# Nanobody variants against a Chloroflexota response regulator

The target is a response regulator transcription factor from a Chloroflexota bacterium, possibly a single domain of it.

Target sequence: MTVWCHTHSHIIQRHAIVPRRSRTDGLTGREVEILRRVTSGLTNRQLAEELGVSTRTIDAHLRSVYAKLGVKSRSAATRYAIEHHLV

The site combines two stretches of the target: T39 to R45, which includes a short loop, and the largely helical R74 to V87. The binder is a 117-residue nanobody.

Starting sequence: EVQLVESGGGLVQPGGSLTLSCAASGFSVGSLDMAWYRQAPGKKRELVAYIFTDGYKAYMKSVKGRFTISRDNAKNSVYLQMNSLRAEDTAVYYCAAYDNDRNERYWGQGTLVTVSS

Predicted structure:
């Protein structure tokens, strides 16, 4: 159980109900952002446009996301994300 | 050509019920993931409910227990039964299909649901 402390900045996370964690399941911040947008209905092209990268780069990120989640498709990743409250 | 046509929207009082329909053409509804999304004024479009090709159904927390997605392959249609409606459910509701093999998503034009006293 982590408690809040003020000692060297603020404050200390006291109090010490463990809050609901932000789970990333081994995903980088970029990969979480990609997964959330996939679930919100963006195509790979739209996602590439929003993130300012190529669709090839999006495909690589999705392969990494799928591997980390243990899934093989965008459909399975979407199911995983909903069931695990990543979205 | 893939088309999705939503219907069944309207004005309903809080606590009421409404059934939305999505008639599909150009593909079998059982062959693609199907979903309902909604967009309230001034907000981003959000997922509401999803039905996968294997029949598994998933719901966002805000609607779970109140809304039910279903599919009728004989009518090539997808439905959203909405019960216990609240003012915050007011939105344009969109039917969507996702072709996982082609990585293509199709949208309907939307149907307006207004929940107001």
């Amino acid at each position: 159980m982590t408690v809040w402390c003020h000692t060297h900045s603020h404050i200390i996370q006291r109090h010490a109900i463990v809050p609901r964690r932000s789970r990333t399941d081994g995903l980088t911040g970029r990969e979480v952002e990609i997964l959330r947008r996939v679930t919100s209905g963006l195509t790979n092209r739209q996602l590439a446009e929003e993130l300012g990268v190529s669709t090839r780069t999006i495909d690589a990120h999705l392969r990494s996301v799928y591997a980390k989640l243990g899934v093989k498709s965008r459909s399975a990743a979407t199911r995983y994300a909903i069931e695990h409250h990543l979205v | 050509e893939v088309q999705l046509v939503e219907s069944g929207g309207g004005l309903v009082q809080p606590g009421g019920s409404l059934t939305l329909s999505c008639a599909a053409s150009g593909f079998s509804v059982g062959s693609l993931d199907m979903a309902w999304y909604r967009q309230a004024p001034g907000k981003k479009r959000e997922l509401v409910a999803y039905i996968f090709t294997d029949g598994y159904k998933a719901y966002m927390k805000s609607v779970k227990g109140r809304f039910t997605i279903s599919r009728d392959n004989a009518k090539n249609s997808v439905y959203l039964q909405m019960n216990s409606l609240r003012a915050e459910d007011t939105a344009v509701y969109y039917c969507a299909a996702y072709d996982n093999d082609r990585n293509e998503r199709y949208w309907g034009q939307g149907t307006l649901v207004t929940v107001s006293s």

Residues are numbered sequentially along each chain, not by an antibody scheme. Every structure and binding outcome here is computed rather than measured. Each round makes one change to the parent sequence, meaning the best design so far.

## 1. D33T

Binder D33, in CDR1, hydrogen-bonds to target S75. In the prediction, the D33T variant seems to bind far less strongly than the parent sequence and is set aside. It cannot be placed reliably on the target. Threonine is shorter, branched and uncharged, so it probably cannot stand in for the carboxylate.

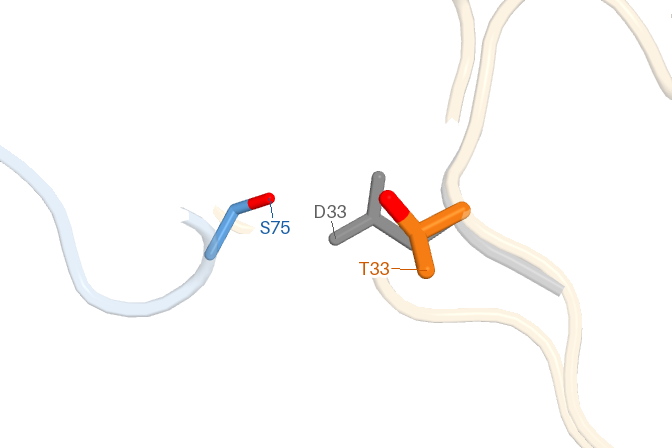
D33T laid onto the parent's pose near target S75, with the old side chain gray, the new one orange and the target blue. Dashes in these pictures mark polar contacts in a single prediction; only those that persist from model to model count as bonds in the text.

## 2. R105N

Binder R105, in CDR3, rests on target G41 and hydrogen-bonds to its backbone, while lying close to target R74. The binder with R105N is predicted to outbind the parent sequence, and the change is carried forward. N105 keeps the backbone bond, so the likely benefit is relief from repulsion between the two arginines.

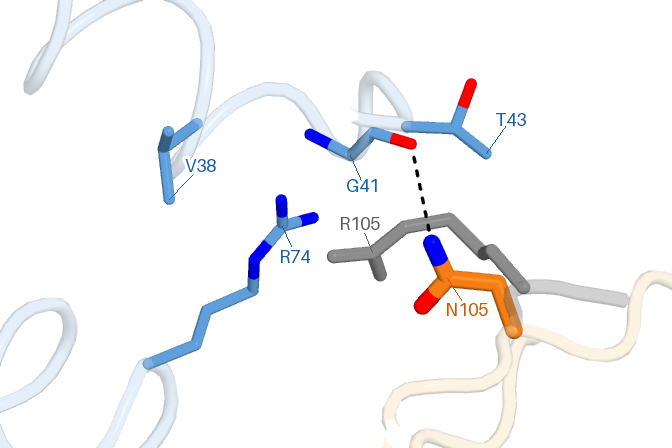
R105N with target V38, G41, T43 and R74.

## 3. D33S

This change puts a small hydroxyl side chain where binder D33 bonds to target S75. Once D33S is introduced, the nanobody becomes a much weaker predicted binder, so D33 stays. No dependable binding geometry emerges. Serine can form hydrogen bonds but, like threonine, may lack the necessary charge and reach.

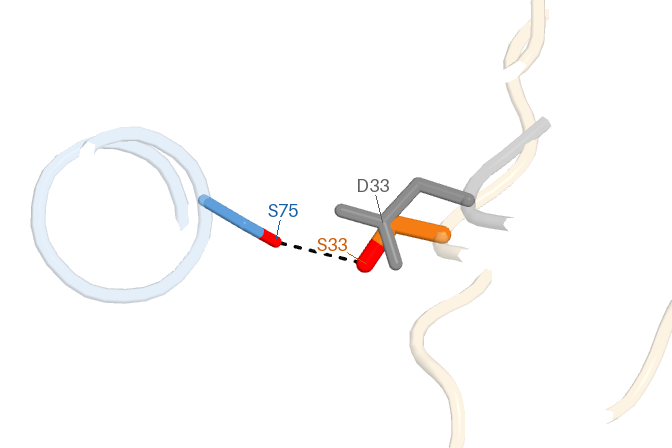
D33S beside target S75.

## 4. Y50L

Binder Y50, in CDR2, lies against target T78. The Y50L change is expected to spare affinity without improving it, and the parent sequence stands. Leucine still touches T78, and neighboring contacts rearrange, which suggests that an aliphatic side chain can do the ring's packing job.

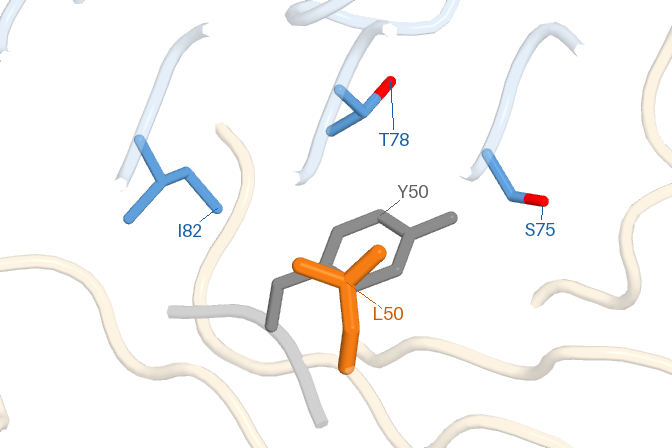
Y50L with target S75, T78 and I82.

## 5. D33N

Here binder D33, the partner of target S75, gives way to an amide of nearly the same shape. The modelled D33N variant appears to bind far less strongly than the parent sequence and is dropped. N33 still hydrogen-bonds to S75, so the contacts do not explain the loss. The negative charge itself probably matters, perhaps because target R74 and R79 make this region positive.

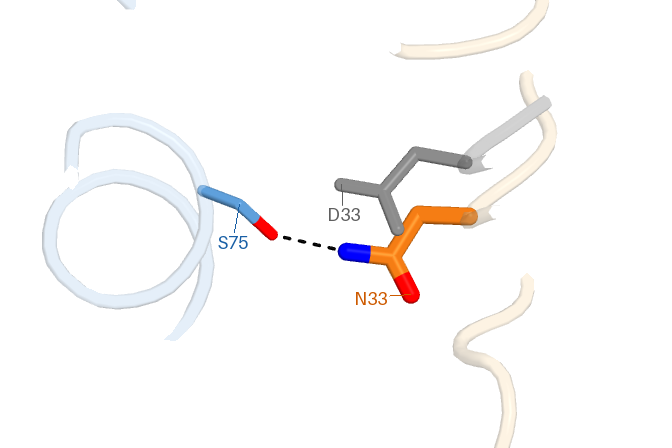
D33N beside target S75.

## 6. Y98F

Binder Y98, in CDR3, sits against target R74 and S75. The binder with Y98F is computed to outbind the parent sequence and takes its place. F98 now touches target G41, while binder Y50, N100 and N105 gain contacts with target I82, R74 and T43, respectively. Removing the hydroxyl may let the ring and its neighbors settle more comfortably.

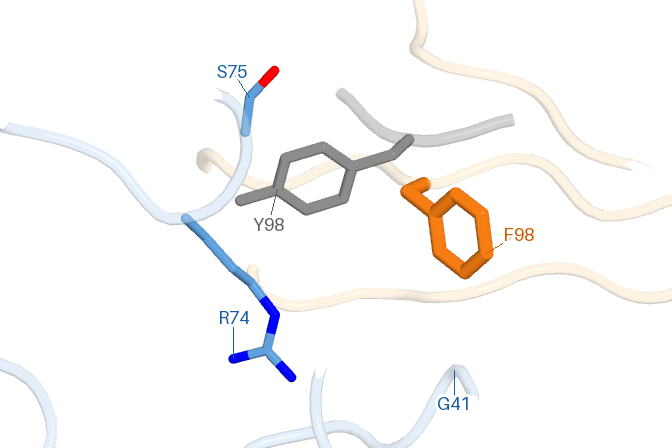
Y98F with target G41, R74 and S75.

## 7. D33S

Serine again replaces binder D33 opposite target S75, now on the R105N+Y98F background. With D33S introduced, predicted binding becomes far weaker, and the change is rejected. The placement is again uncertain. The two CDR3 changes apparently cannot make up for the missing carboxylate.

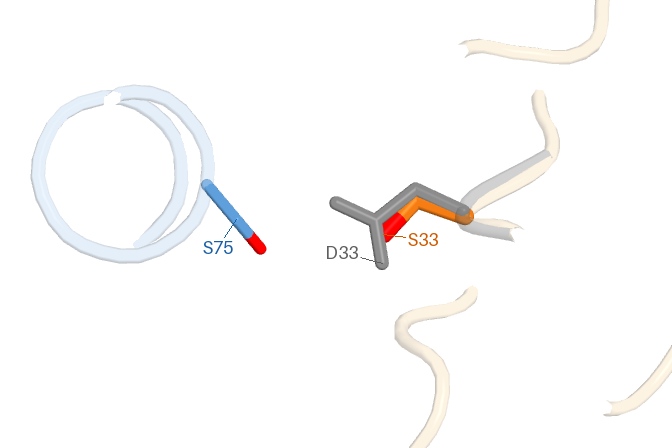
D33S laid onto the parent's pose near target S75.

## 8. K57T

Binder K57, in CDR2, has no consistent contact with the target. The K57T change leaves predicted affinity about the same and is not kept. Threonine finds no regular partner either, which probably explains why the position tolerates a different size and charge.

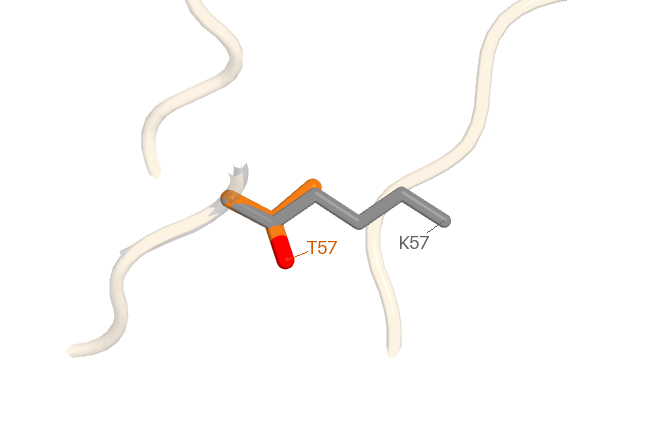
K57T with the parent laid onto the variant's pose and no target residue near enough to draw.

## 9. N100D

Binder N100, in CDR3, leans on target R74. The N100D variant seems, by prediction, to bind about as strongly as the parent sequence, which is retained. D100 touches R74 without forming a salt bridge, suggesting that an acid next to an arginine is not automatically an advantage.

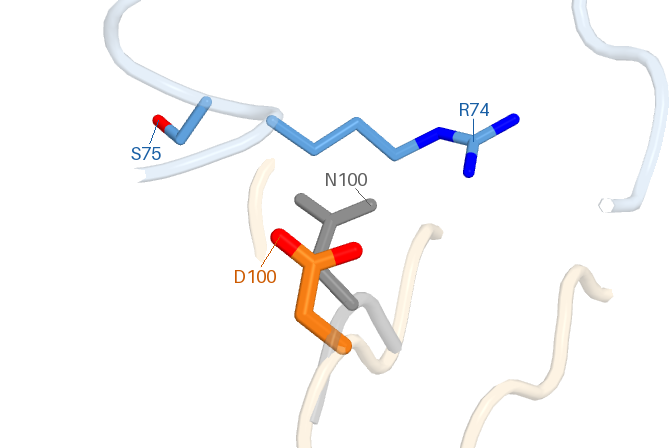
N100D with target R74 and S75.

## 10. N100E

A longer acid now replaces binder N100 against target R74. The binder with N100E is predicted to match the parent sequence, so N100 stays. E100 touches target S73 and R74 and hydrogen-bonds to the backbone of R74 and S75. The cost of desolvating and ordering a flexible, charged side chain may cancel the value of those bonds.

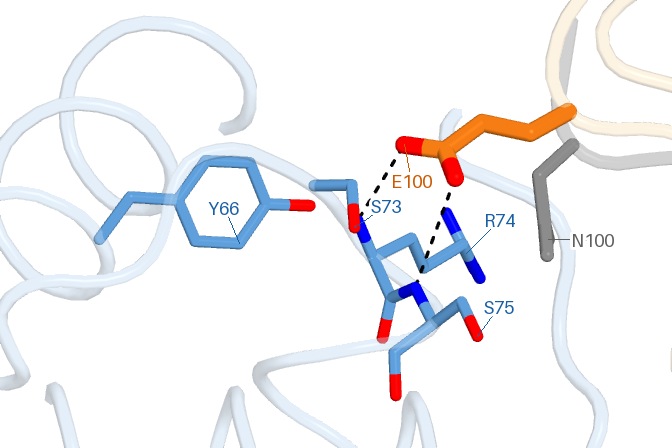
N100E with target Y66, S73, R74 and S75.

## 11. F52N

The ring of binder F52, in CDR2, covers target T78 and R79. Once F52N is introduced, the nanobody is expected to be a weaker binder, and F52 is retained. N52 only grazes R79, and the binder shifts. Binder Y50 loses its packing against target T78 and I82, and binder D54 loses its salt bridge to R79. The ring likely provides a broad nonpolar surface that a small amide cannot.

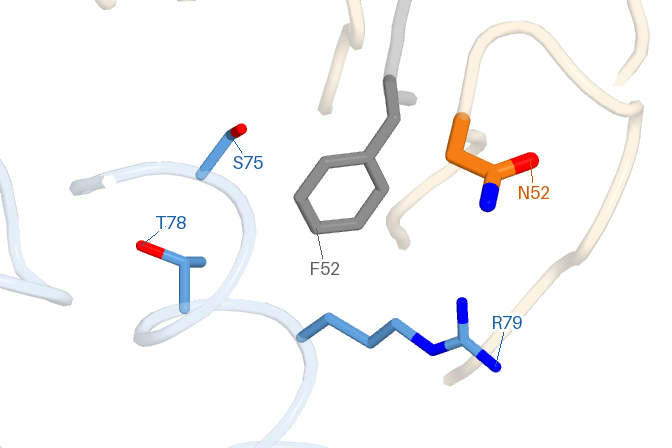
F52N with target S75, T78 and R79.

## 12. F52S

Serine replaces the same binder ring over target T78 and R79. The F52S change compromises predicted affinity and is discarded. S52 hardly reaches R79, CDR3 loses contacts with target G41 and R74, and binder K44 comes near the similarly charged target R37. Both substitutions suggest that bulk at position 52 helps seat the wider interface.

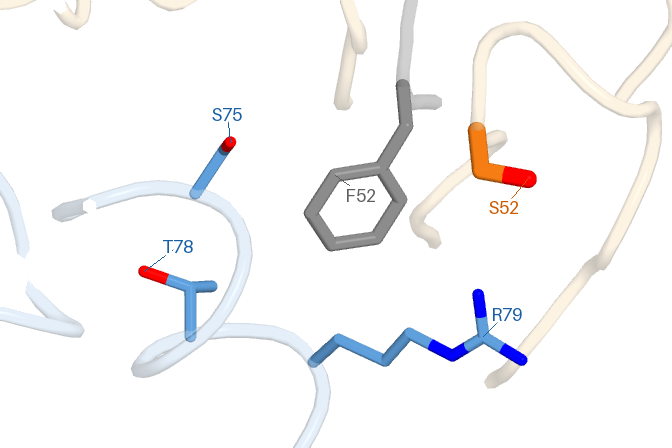
F52S with target S75, T78 and R79.

## 13. N103Q

Binder N103, in CDR3, touches target N44. The modelled N103Q variant appears to bind about as strongly as the parent sequence and is not adopted. The longer amide makes no lasting target contact, implying that the asparagine's contact contributes little.

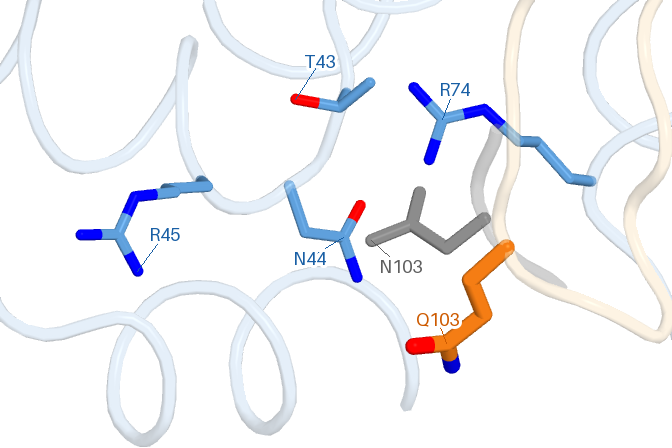
N103Q with target T43, N44, R45 and R74.

## 14. N103D

This change gives binder N103, beside target N44, a negative charge at similar size. The binder with N103D is predicted to outbind the parent sequence and becomes the new parent. D103 nestles against target T43 and N44 and hydrogen-bonds to the backbone of N44 and R45. These two residues begin a helix, where exposed backbone NH groups probably suit a short carboxylate better than either neutral amide.

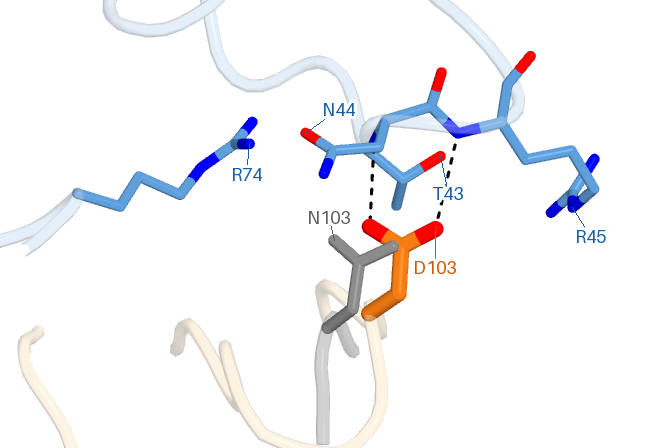
N103D with target T43, N44, R45 and R74.

## 15. D54S

Binder D54, in CDR2, forms a salt bridge with target R79. Once D54S is introduced, computed binding is neither tighter nor weaker, and the parent sequence stands. S54 has no stable target contact, while binder R45 gains a hydrogen bond to the backbone of target S40. That bond may compensate, or the salt bridge may be worth little, as is common near solvent.

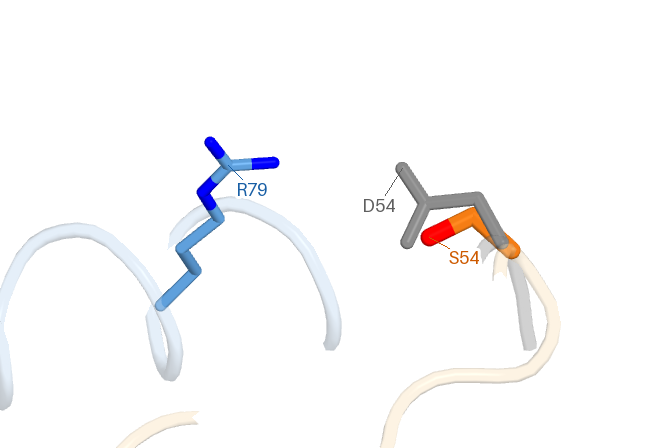
D54S beside target R79.

## 16. E104R

Binder E104, in CDR3, only brushes target T43. The E104R change is predicted to leave affinity about level and is not carried forward. Arginine makes similarly slight contact with T43, so the side chain is probably too peripheral for a charge reversal to matter.

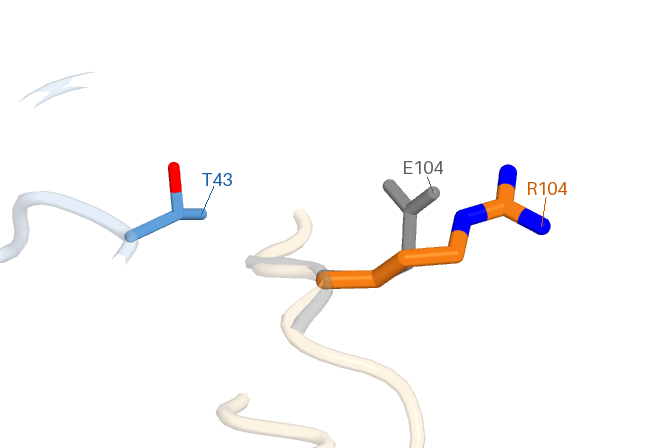
E104R beside target T43.

## The resulting design

The best design overall is R105N+Y98F+N103D. It is predicted to bind far better than the starting sequence, and its interface is modelled with confidence.

Final sequence: EVQLVESGGGLVQPGGSLTLSCAASGFSVGSLDMAWYRQAPGKKRELVAYIFTDGYKAYMKSVKGRFTISRDNAKNSVYLQMNSLRAEDTAVYYCAAFDNDRDENYWGQGTLVTVSS

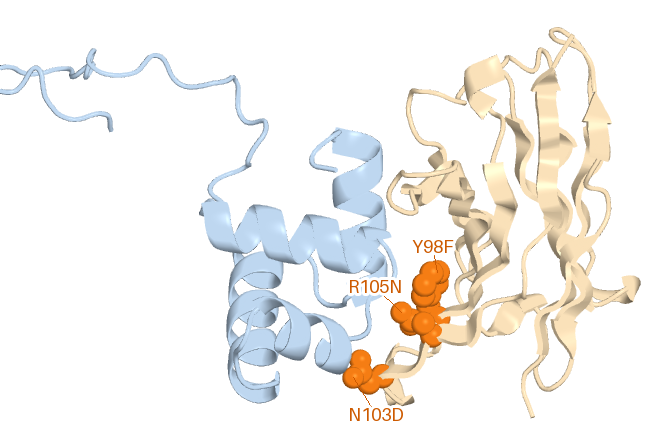
The final complex, with the target pale blue, the binder pale orange and the side chains of R105N+Y98F+N103D as orange spheres.

## What this target wants from a binder

The predictions most strongly favor aspartate at binder position 33, facing target S75. They also favor phenylalanine at binder position 52, over target T78 and R79. In CDR3, they prefer phenylalanine to tyrosine at 98, aspartate at 103 for the backbone of target N44 and R45, and neutral asparagine at 105 for the backbone of target G41.

Binder position 50 accepts tyrosine or leucine against target T78. Other modelled contacts remain untested: binder L47 and A58 meet target I82, binder Y56 meets target R79 and E83, and binder Y37 and W107 line target T39 to G41. Binder positions 54, 57, 100 and 104 tolerate the changes tried without a predicted gain.

The predictions argue against neutral replacements for binder D33, small polar side chains at 52, and a positive charge at 105 near target R74. Although the site is rich in arginine, they reward acids selectively, at binder positions 33 and 103, where a short carboxylate has hydrogen-bond partners within reach.